Changing an antibody against a Paenibacillus peptidase domain

An arginine on a loop stands out in the binding site of the target, a Peptidase A2 domain-containing protein from Paenibacillus. The binder is an antibody Fv. All structures and binding effects here are computed, not measured.

Target sequence: MKIAYDGQLLTTDISVCYQGRTLQIKDIIIDTGSSRTVFSPDVLEEIGVTYENGDPVYEAYGVGGTVPFYTKVMDQIEIDALRIENVEIDVGILPKSHKGLLGLDILKTYGFTVDMEKLELRRPSATTSPT

Starting design: VH: QVQLQQSGPRLVRPSQTLSLTCAISGDSVSNVLYGWSWIRQSPSRGLEWLGRTSYGTLWYNDYAVSVKSRITVNPDTSRNQFTLQLNSVTPEDTALYYCARADAGDPNRRSVFDYWGQGTLVTVSS VL: QSALTQPASVSGSPGQSITISCTGTSSAVKNMNYVSWYQQHPDKAPKVLLYEASKRPSGVSSRFSGSKSGNTASLTISGLQAEDQADYHCSSKGEAYTVVFGGGTKLTVL

The predicted pose of the binder on its target:
């Protein structure tokens, strides 16, 4: 599928489904330097994703200090033709009001290739990975 | 060839802190593909995953619920190693402690520990 | 009280096949696609035999195979040999980024 490049960041669009509600999120950063896929809470609030008591929480440490995150199970995430069901993702505030990061937890697991020449995010056309 | 070499004391007094070190050769503690875990084994509890440190733009720490209030797993990039600290130990923390490597991101492979340290038997006793 | 349940022991004779089960007992560990299997000989670290329920790492004998059905994963060892006498552990991802192990199974080759 086609991806966008703005001179600094590669981005793609991702559809998420939570409790029967679906949202297409534009301008998700393709981030090969992140092991985890993260969405902004402001974006996911549109389909009713909020922190609930008992949700797993963690903190991560970086240049900007400590960043709190919680984990939610999406009913489905769709990236082009790939549909991933019952997938755990993280929710947390990202710098510069970014909407989300697509990390290695998805990119590597499902064998995505980033083609910089064609600006495409591709999978092998062979048998899909088990879920 | 990846190798994990453990070090640390084998006897710890109750209420003190258990501290162990795992030195890595053949890979980097900051390799974004892998997470670095501590796992212990006792006759009464079998194998028990304790926690992990991993790097992916940020440093992530993940801990088993049973020890989350007492555990810290820290990376040391300058020495290419990672440590376990377990506070307020009791005799129930007596176990054979292993460090191990697994995939950091892939949920299908986070439980696939491909390289293990040699093990350190730690006794918690007065 | 592991979230993954294994039989405490199994036994078999040389040349037979045996199966060891690993059953998820909580919602967090019922997806058997995440299951790994380990062999552990006395005084040795565990060694991975299977991952993603049924995939074998390079260098692991094809006598070790895996399957899943519902909330249960199974390790099958065909053509039992004396050196197969060991402890066998299953593991899976737990809730979020945690990892859980089964209680372990002692295999005796008679």
């Amino acid at each position: 599928m086609k991806i966008a490049y703005d001179g600094q960041l590669l981005t793609t669009d991702i559809s998420v489904c939570y409790q029967g509600r679906t949202l297409q999120i534009k301008d998700i950063i393709i981030d090969t330097g992140s092991s985890r896929t993260v969405f902004s809470p402001d974006v996911l609030e549109e389909i009713g994703v909020t922190y609930e008591n008992g949700d797993p929480v963690y903190e991560a440490y970086g240049v900007g200090g400590t960043v709190p995150f919680y984990t939610k199970v999406m009913d489905q995430i769709e990236i082009d033709a790939l549909r991933i069901e019952n997938v755990e993702i993280d929710v947390g505030i990202l710098p510069k009001s970014h909407k989300g990061l697509l990390g290695l937890d998805i990119l590597k697991t499902y064998g995505f290739t980033v083609d910089m020449e064609k600006l495409e995010l591709r999978r092998p056309s062979a048998t899909t990975s088990p879920t | 060839q990846v190798q994990l070499q453990q070090s640390g004391p084998r006897l710890v007094r109750p209420s003190q802190t258990l501290s162990l070190t795992c030195a890595i050769s053949g890979d980097s503690v900051s390799n974004v593909l892998y997470g670095w875990s501590w796992i212990r084994q006792s006759p009464s509890r079998g194998l028990e995953w304790l926690g992990r440190t991993s790097y992916g733009t940020l440093w992530y720490n993940d801990y088993a619920v049973s020890v989350k209030s007492r555990i810290t797993v820290n990376p040391d990039t300058s020495r290419n190693q990672f440590t376990l600290q377990l506070n307020s130990v009791t005799p129930e923390d007596t176990a054979l402690y292993y460090c191990a490597r697994a995939d950091a991101g892939d949920p299908n492979r986070r439980s696939v520990f491909d390289y293990w340290g040699q093990g350190t038997l730690v006794t918690v006793s007065s | 009280q592991s979230a993954l349940t294994q039989p405490a022991s199994v036994s078999g004779s040389p040349g037979q096949s045996i199966t060891i089960s690993c059953t998820g007992t909580s919602s967090a560990v019922k997806n058997m696609n995440y299951v790994s299997w380990y062999q552990q000989h006395p005084d040795k670290a565990p060694k991975v035999l299977l991952y993603e329920a049924s995939k074998r790492p390079s260098g692991v004998s094809s006598r070790f195979s895996g399957s899943k059905s519902g909330n249960t994963a199974s390790l099958t060892i065909s053509g039992l040999q004396a050196e197969d006498q060991a402890d066998y552990h299953c593991s899976s991802k737990g809730e979020a980024y945690t990892v859980v192990f089964g209680g372990g199974t002692k295999l005796t080759v008679l």

Numbering runs sequentially along each chain. Binder residues are marked VH or VL, and all others belong to the target.

Round 1 combines VH p.Asn61Phe with VL p.Tyr97Lys. The CDR-H2 asparagine grazes target Tyr58, Glu59 and Tyr61. The CDR-L3 tyrosine lies against Arg36 and Tyr58 and hydrogen-bonds to Asp90. Is this variant predicted to be the better binder?

Result: No, predicted far worse, with no reliable binding pose. Replacing a ring with a positive charge beside Arg36 may hurt, but neither change is isolated.

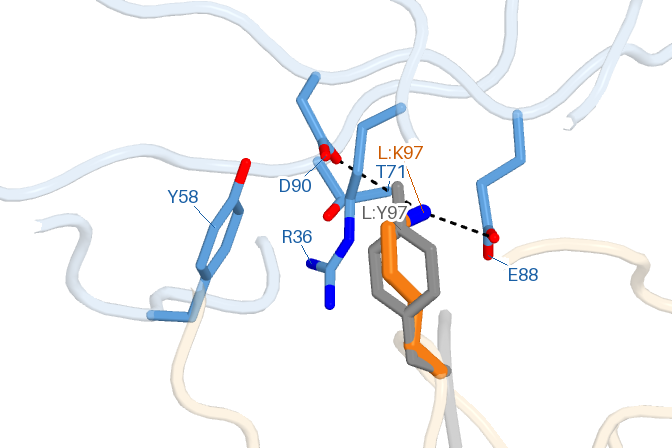
VL p.Tyr97Lys near Arg36, Tyr58 and Asp90, with the old side chain gray, the new orange and target residues blue. In every panel, a dashed line is a polar contact in that particular model; the text follows the consensus of the predictions, so the two can differ.

Round 2 makes VL p.Glu95Ser, replacing a CDR-L3 glutamate that rests on Pro56. Is this expected to enhance or reduce affinity?

Result: Expected to reduce it. The pose becomes uncertain, perhaps because serine is too short to cover the proline.

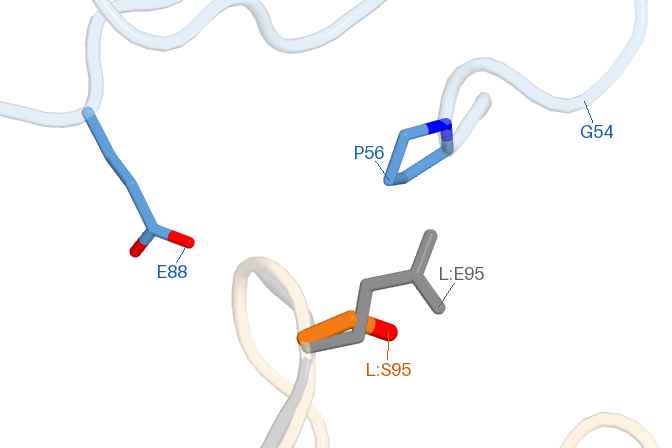
VL p.Glu95Ser near target Pro56 and Glu88.

Round 3 brings VH p.Trp59Arg to CDR-H2, where the tryptophan's backbone hydrogen-bonds to that of target Tyr61. Is predicted binding better, worse or the same as for the running best?

Result: Better, and the change is kept. Arginine preserves the backbone bond and also packs against Tyr61, which may explain the gain. VH Leu58 loses that tyrosine, while VH Tyr60 gains Phe69 and VH Val32 gains Ser34.

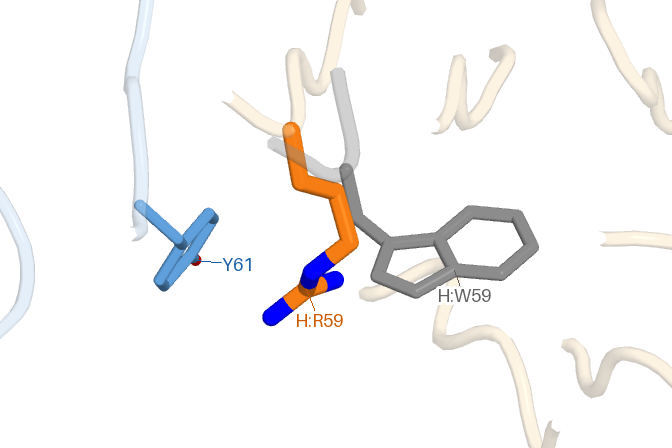
VH p.Trp59Arg beside target Tyr61.

Round 4 tries VL p.Tyr97Phe. The tyrosine retains its starting contacts and now has a backbone hydrogen bond with Tyr58 too. Does the change improve modelled recognition of the target?

Result: No, modelled recognition worsens, and no dependable pose emerges. Phenylalanine lacks only the hydroxyl, suggesting that the bond to Asp90 matters.

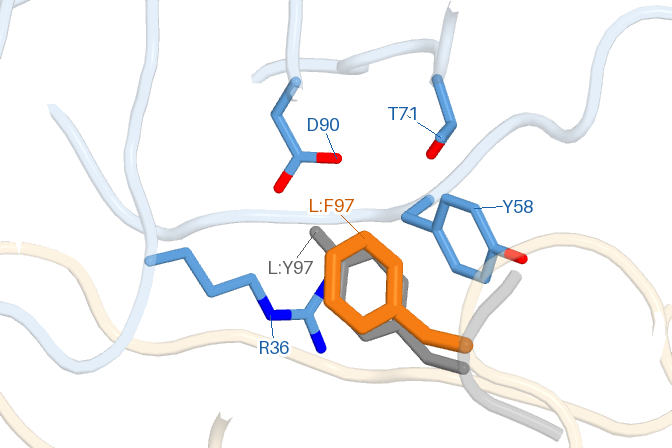
VL p.Tyr97Phe among target Arg36, Tyr58 and Asp90.

Round 5 introduces VH p.Gly105Asn at a CDR-H3 glycine that skims target Ser35 and Asp105. How is the computed favourability of binding affected?

Result: It goes down. Asparagine reaches Leu104, but VH Val32 loses Gly33 and Ser34, so the added bulk may displace the neighbouring loop.

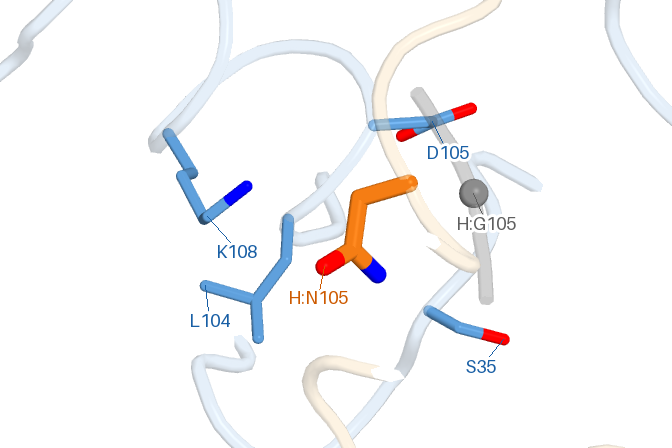
VH p.Gly105Asn near target Ser35, Leu104 and Asp105.

Round 6 makes VH p.Asp103Tyr in CDR-H3, where the aspartate forms a salt bridge with Lys108 on a target helix. Is this variant predicted to bind better?

Result: No, predicted worse, and its placement is uncertain. A neutral ring probably cannot make up for the charge pair.

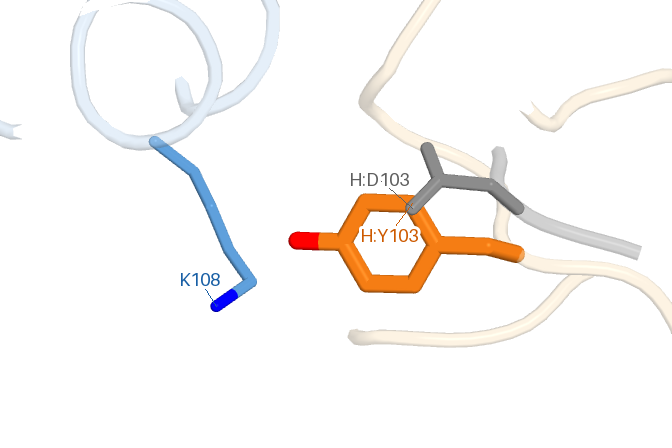
VH p.Asp103Tyr beside target Lys108.

Round 7 tries VL p.Tyr97Gln, again replacing the ring that meets Arg36, Tyr58 and Asp90. Is the change expected to be affinity-enhancing or affinity-reducing?

Result: Expected to be reducing. Glutamine holds only Arg36, and VL Glu95 slips off Pro56. Polarity without a ring seems insufficient here.

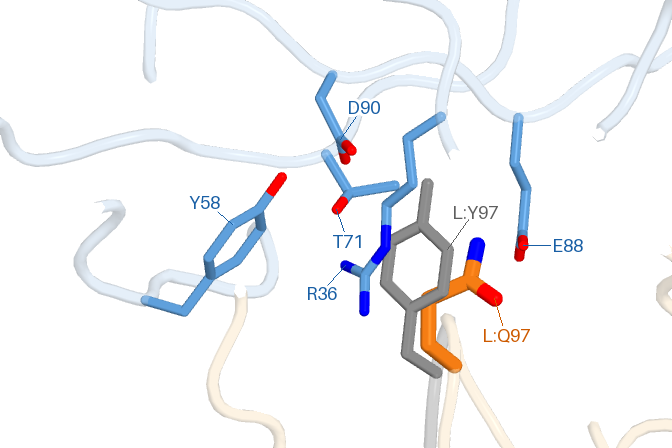
VL p.Tyr97Gln among target Arg36, Tyr58 and Asp90.

Round 8 pairs VH p.Pro107Val with VL p.Tyr97Trp. The CDR-H3 proline hardly reaches Thr109, while the tyrosine engages Arg36, Tyr58 and Asp90. Against the running best, is predicted binding better, worse or the same?

Result: Better, and both changes carry forward. Valine rests on Thr109 and hydrogen-bonds to it through the backbone, possibly using the amide hydrogen that proline lacks. Tryptophan keeps Arg36, Tyr58 and the Asp90 hydrogen bond, and adds target Asp105. VH Val32 loses its packing against Ser34 and Leu104. Either change, or both, could supply the gain.

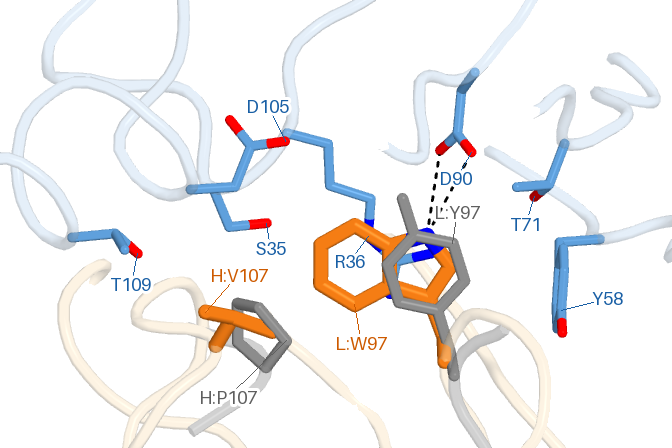
VL p.Tyr97Trp and VH p.Pro107Val with target Arg36, Tyr58, Asp90 and Thr109.

Round 9 applies VH p.Asp106Arg to a CDR-H3 aspartate in faint contact with Lys108 and Thr109. Does it confer improved recognition in the model?

Result: No, predicted recognition worsens. Arginine leans on both residues but puts its positive charge near Lys108, so repulsion is a likely cause. The VH Asp103 salt bridge disappears, as does a backbone bond between VH Asn61 and Glu59.

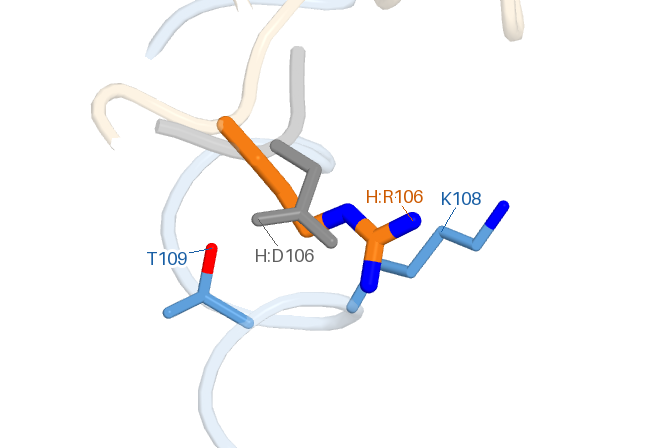
VH p.Asp106Arg near target Lys108 and Thr109.

Round 10 makes VH p.Val32Asn in CDR-H1, where the valine now only brushes Thr32, Gly33 and Leu104. What happens to the computed favourability of binding?

Result: It is essentially unaffected, so valine stays. Asparagine hydrogen-bonds to the Thr32 backbone and rests on Gly33, and VH Thr57 gains Ser34. These added contacts do not explain the level outcome.

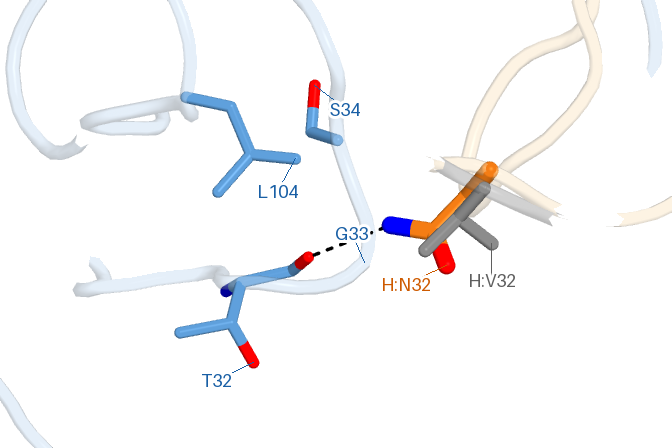
VH p.Val32Asn near target Thr32, Gly33 and Ser34.

Round 11 combines VH p.Gly56Arg and VH p.Leu58Ile in CDR-H2. The glycine lightly touches Gly33, and the leucine sits against Phe69. Is this variant predicted to be the better binder?

Result: No, predicted far worse, without a trustworthy pose. Arginine's bulk or isoleucine's branching near the backbone could distort the loop, but their effects cannot be separated.

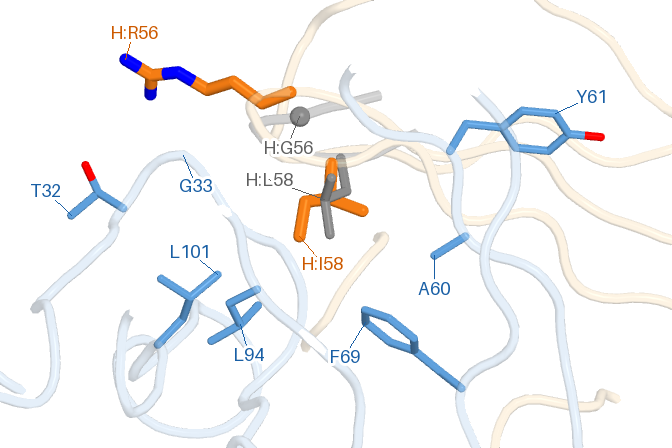
VH p.Gly56Arg and VH p.Leu58Ile near target Gly33 and Phe69.

Round 12 tries VL p.Lys93Gln at a CDR-L3 lysine salt-bridged to Glu88. Is this expected to raise or lower affinity?

Result: Expected to lower it. Glutamine finds no lasting partner on the target, and VL Glu95 leaves Pro56. The charge pair probably helps position this loop.

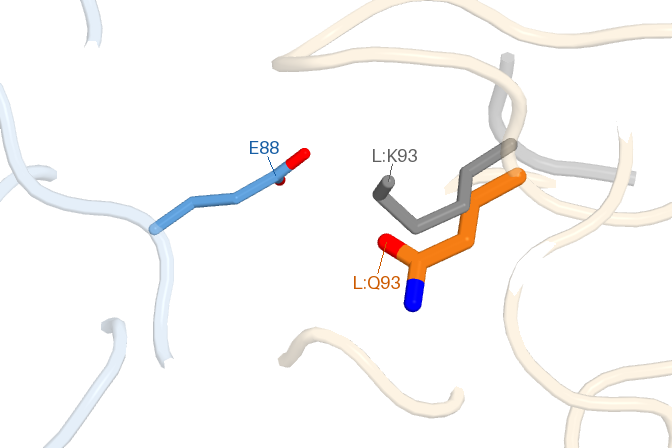
VL p.Lys93Gln beside target Glu88.

Round 13 joins VH p.Tyr60Lys with VL p.Thr98Tyr. The CDR-H2 tyrosine nestles against Arg36, Ala60 and Phe69, while the CDR-L3 threonine grazes Tyr58. Is binding modelled as better, worse or the same?

Result: Far worse, and the model settles on no clear pose. Trading a packed ring for a positive charge near Arg36 is a plausible cause, though the VL change may contribute.

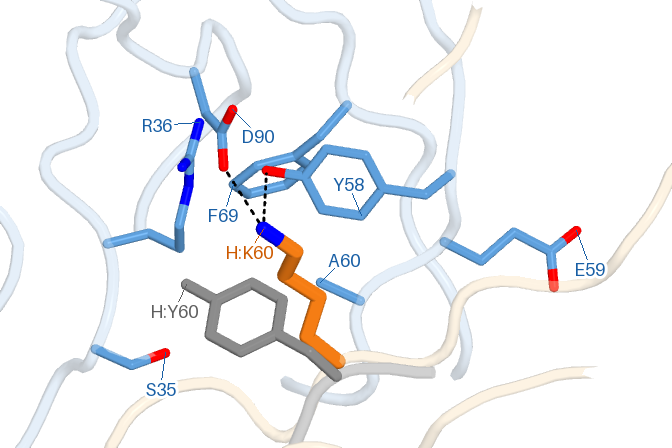
VH p.Tyr60Lys among target Arg36, Ala60 and Phe69.

Round 14 combines VH p.Asp103Tyr with VL p.Trp97Phe. The aspartate pairs with Lys108. The tryptophan contacts target Arg36, Tyr58 and Asp105 and hydrogen-bonds to Asp90. Does predicted recognition improve?

Result: No, it worsens greatly, leaving the pose unresolved. Each new residue has already fared worse alone, and the missing bonds to Lys108 and Asp90 likely compound.

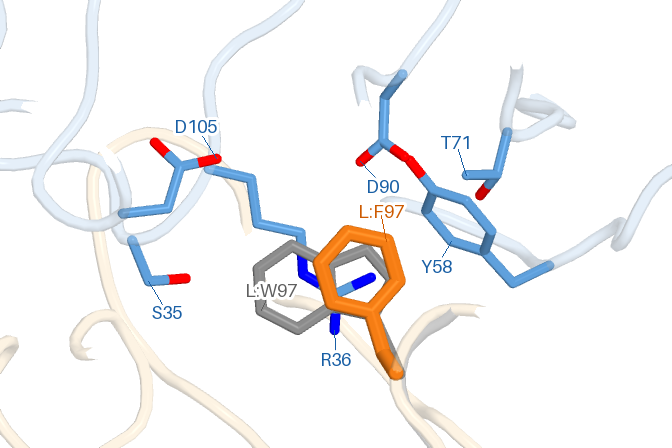
VL p.Trp97Phe among target Arg36, Tyr58 and Asp90.

Round 15 makes VH p.Arg59Trp, restoring the starting residue where arginine packs against target Tyr61 and pairs with its backbone. How does the computed favourability of binding respond?

Result: It stays about the same, and arginine remains. Tryptophan now makes both interactions, although VH Leu58 loses Phe69. Packing against Tyr61 may therefore matter more than arginine's charge.

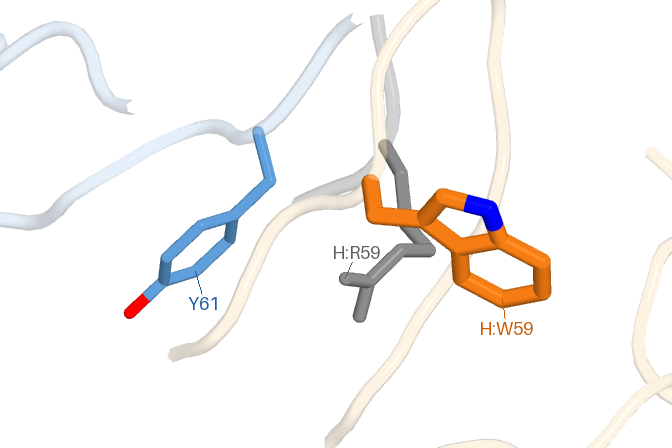
VH p.Arg59Trp beside target Tyr61.

Round 16 tries VH p.Asn61Tyr. The asparagine now pairs backbones with Glu59 on a target strand and touches target Tyr61. Is this variant predicted to bind better?

Result: Yes, predicted better, and it becomes the running best. Tyrosine keeps the backbone bond and packs against Glu59 instead, while VL Trp97 loses Asp105. The ring may shield the paired backbones. Phenylalanine here accompanied VL p.Tyr97Lys in round 1, so the hydroxyl's importance is unknown.

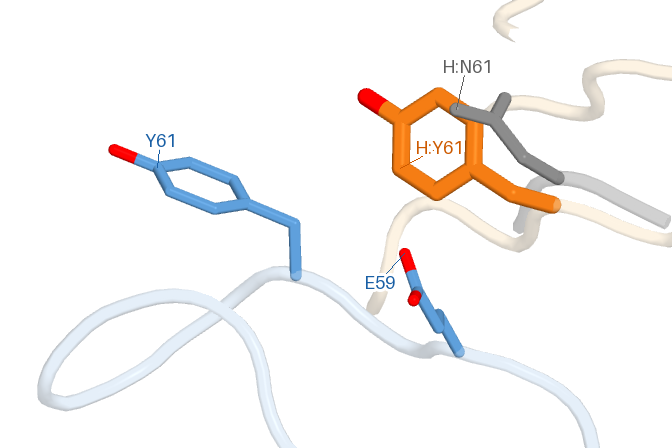
VH p.Asn61Tyr near target Glu59 and Tyr61.

Round 17 introduces VH p.Ser54Glu at a CDR-H2 serine that scarcely reaches Ser35 and Arg36. Is this expected to enhance or reduce affinity?

Result: Expected to enhance it, and the change is kept. Glutamate hydrogen-bonds to Ser35 and forms a salt bridge with Arg36. VH Leu58 gains Gly62, and VL Trp97 regains Asp105. The longer, acidic side chain may also offset repulsion between VH Arg52 and Arg36.

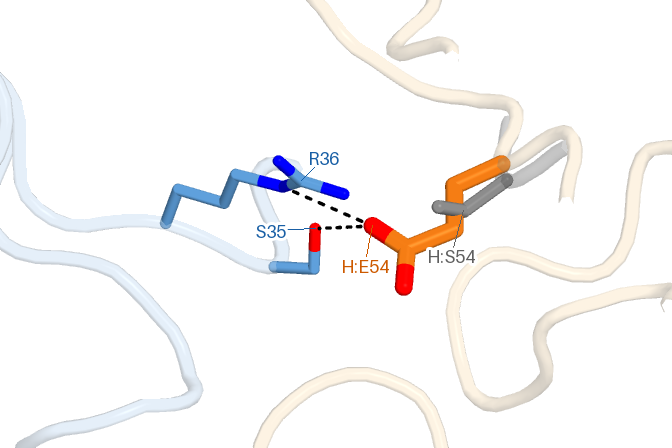
VH p.Ser54Glu near target Ser35 and Arg36.

The overall best design carries VH p.Ser54Glu, p.Trp59Arg, p.Asn61Tyr and p.Pro107Val, together with VL p.Tyr97Trp. It is predicted to bind far better than the start, with a confidently modelled interface.

Final design: VH: QVQLQQSGPRLVRPSQTLSLTCAISGDSVSNVLYGWSWIRQSPSRGLEWLGRTEYGTLRYYDYAVSVKSRITVNPDTSRNQFTLQLNSVTPEDTALYYCARADAGDVNRRSVFDYWGQGTLVTVSS VL: QSALTQPASVSGSPGQSITISCTGTSSAVKNMNYVSWYQQHPDKAPKVLLYEASKRPSGVSSRFSGSKSGNTASLTISGLQAEDQADYHCSSKGEAWTVVFGGGTKLTVL

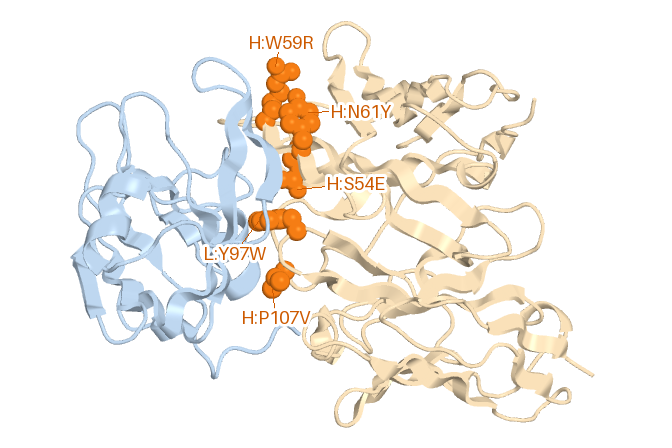
The final complex, with the target pale blue, the binder pale orange and side chains that differ from the start as orange spheres.

The predictions favor surrounding target Arg36 with acids at VH 54 and 62 and aromatic rings at VH 60 and VL 97. The VL ring does best when it can also donate a hydrogen bond to Asp90, as tyrosine and tryptophan can. VH 59 and 61 pair backbones with the target strand and suit side chains large enough to lie against it. Further out, the predictions favor VH Asp103 opposite Lys108, VL Lys93 opposite Glu88, VL Glu95 against Pro56 and possibly VH Val107 against Thr109.

They disfavor breaking those salt bridges, placing positive charge beside Lys108 and enlarging VH Gly105. On the less certain evidence of paired changes, they also argue against lysine in place of the rings beside Arg36, and against altering VH Gly56 and VH Leu58 together.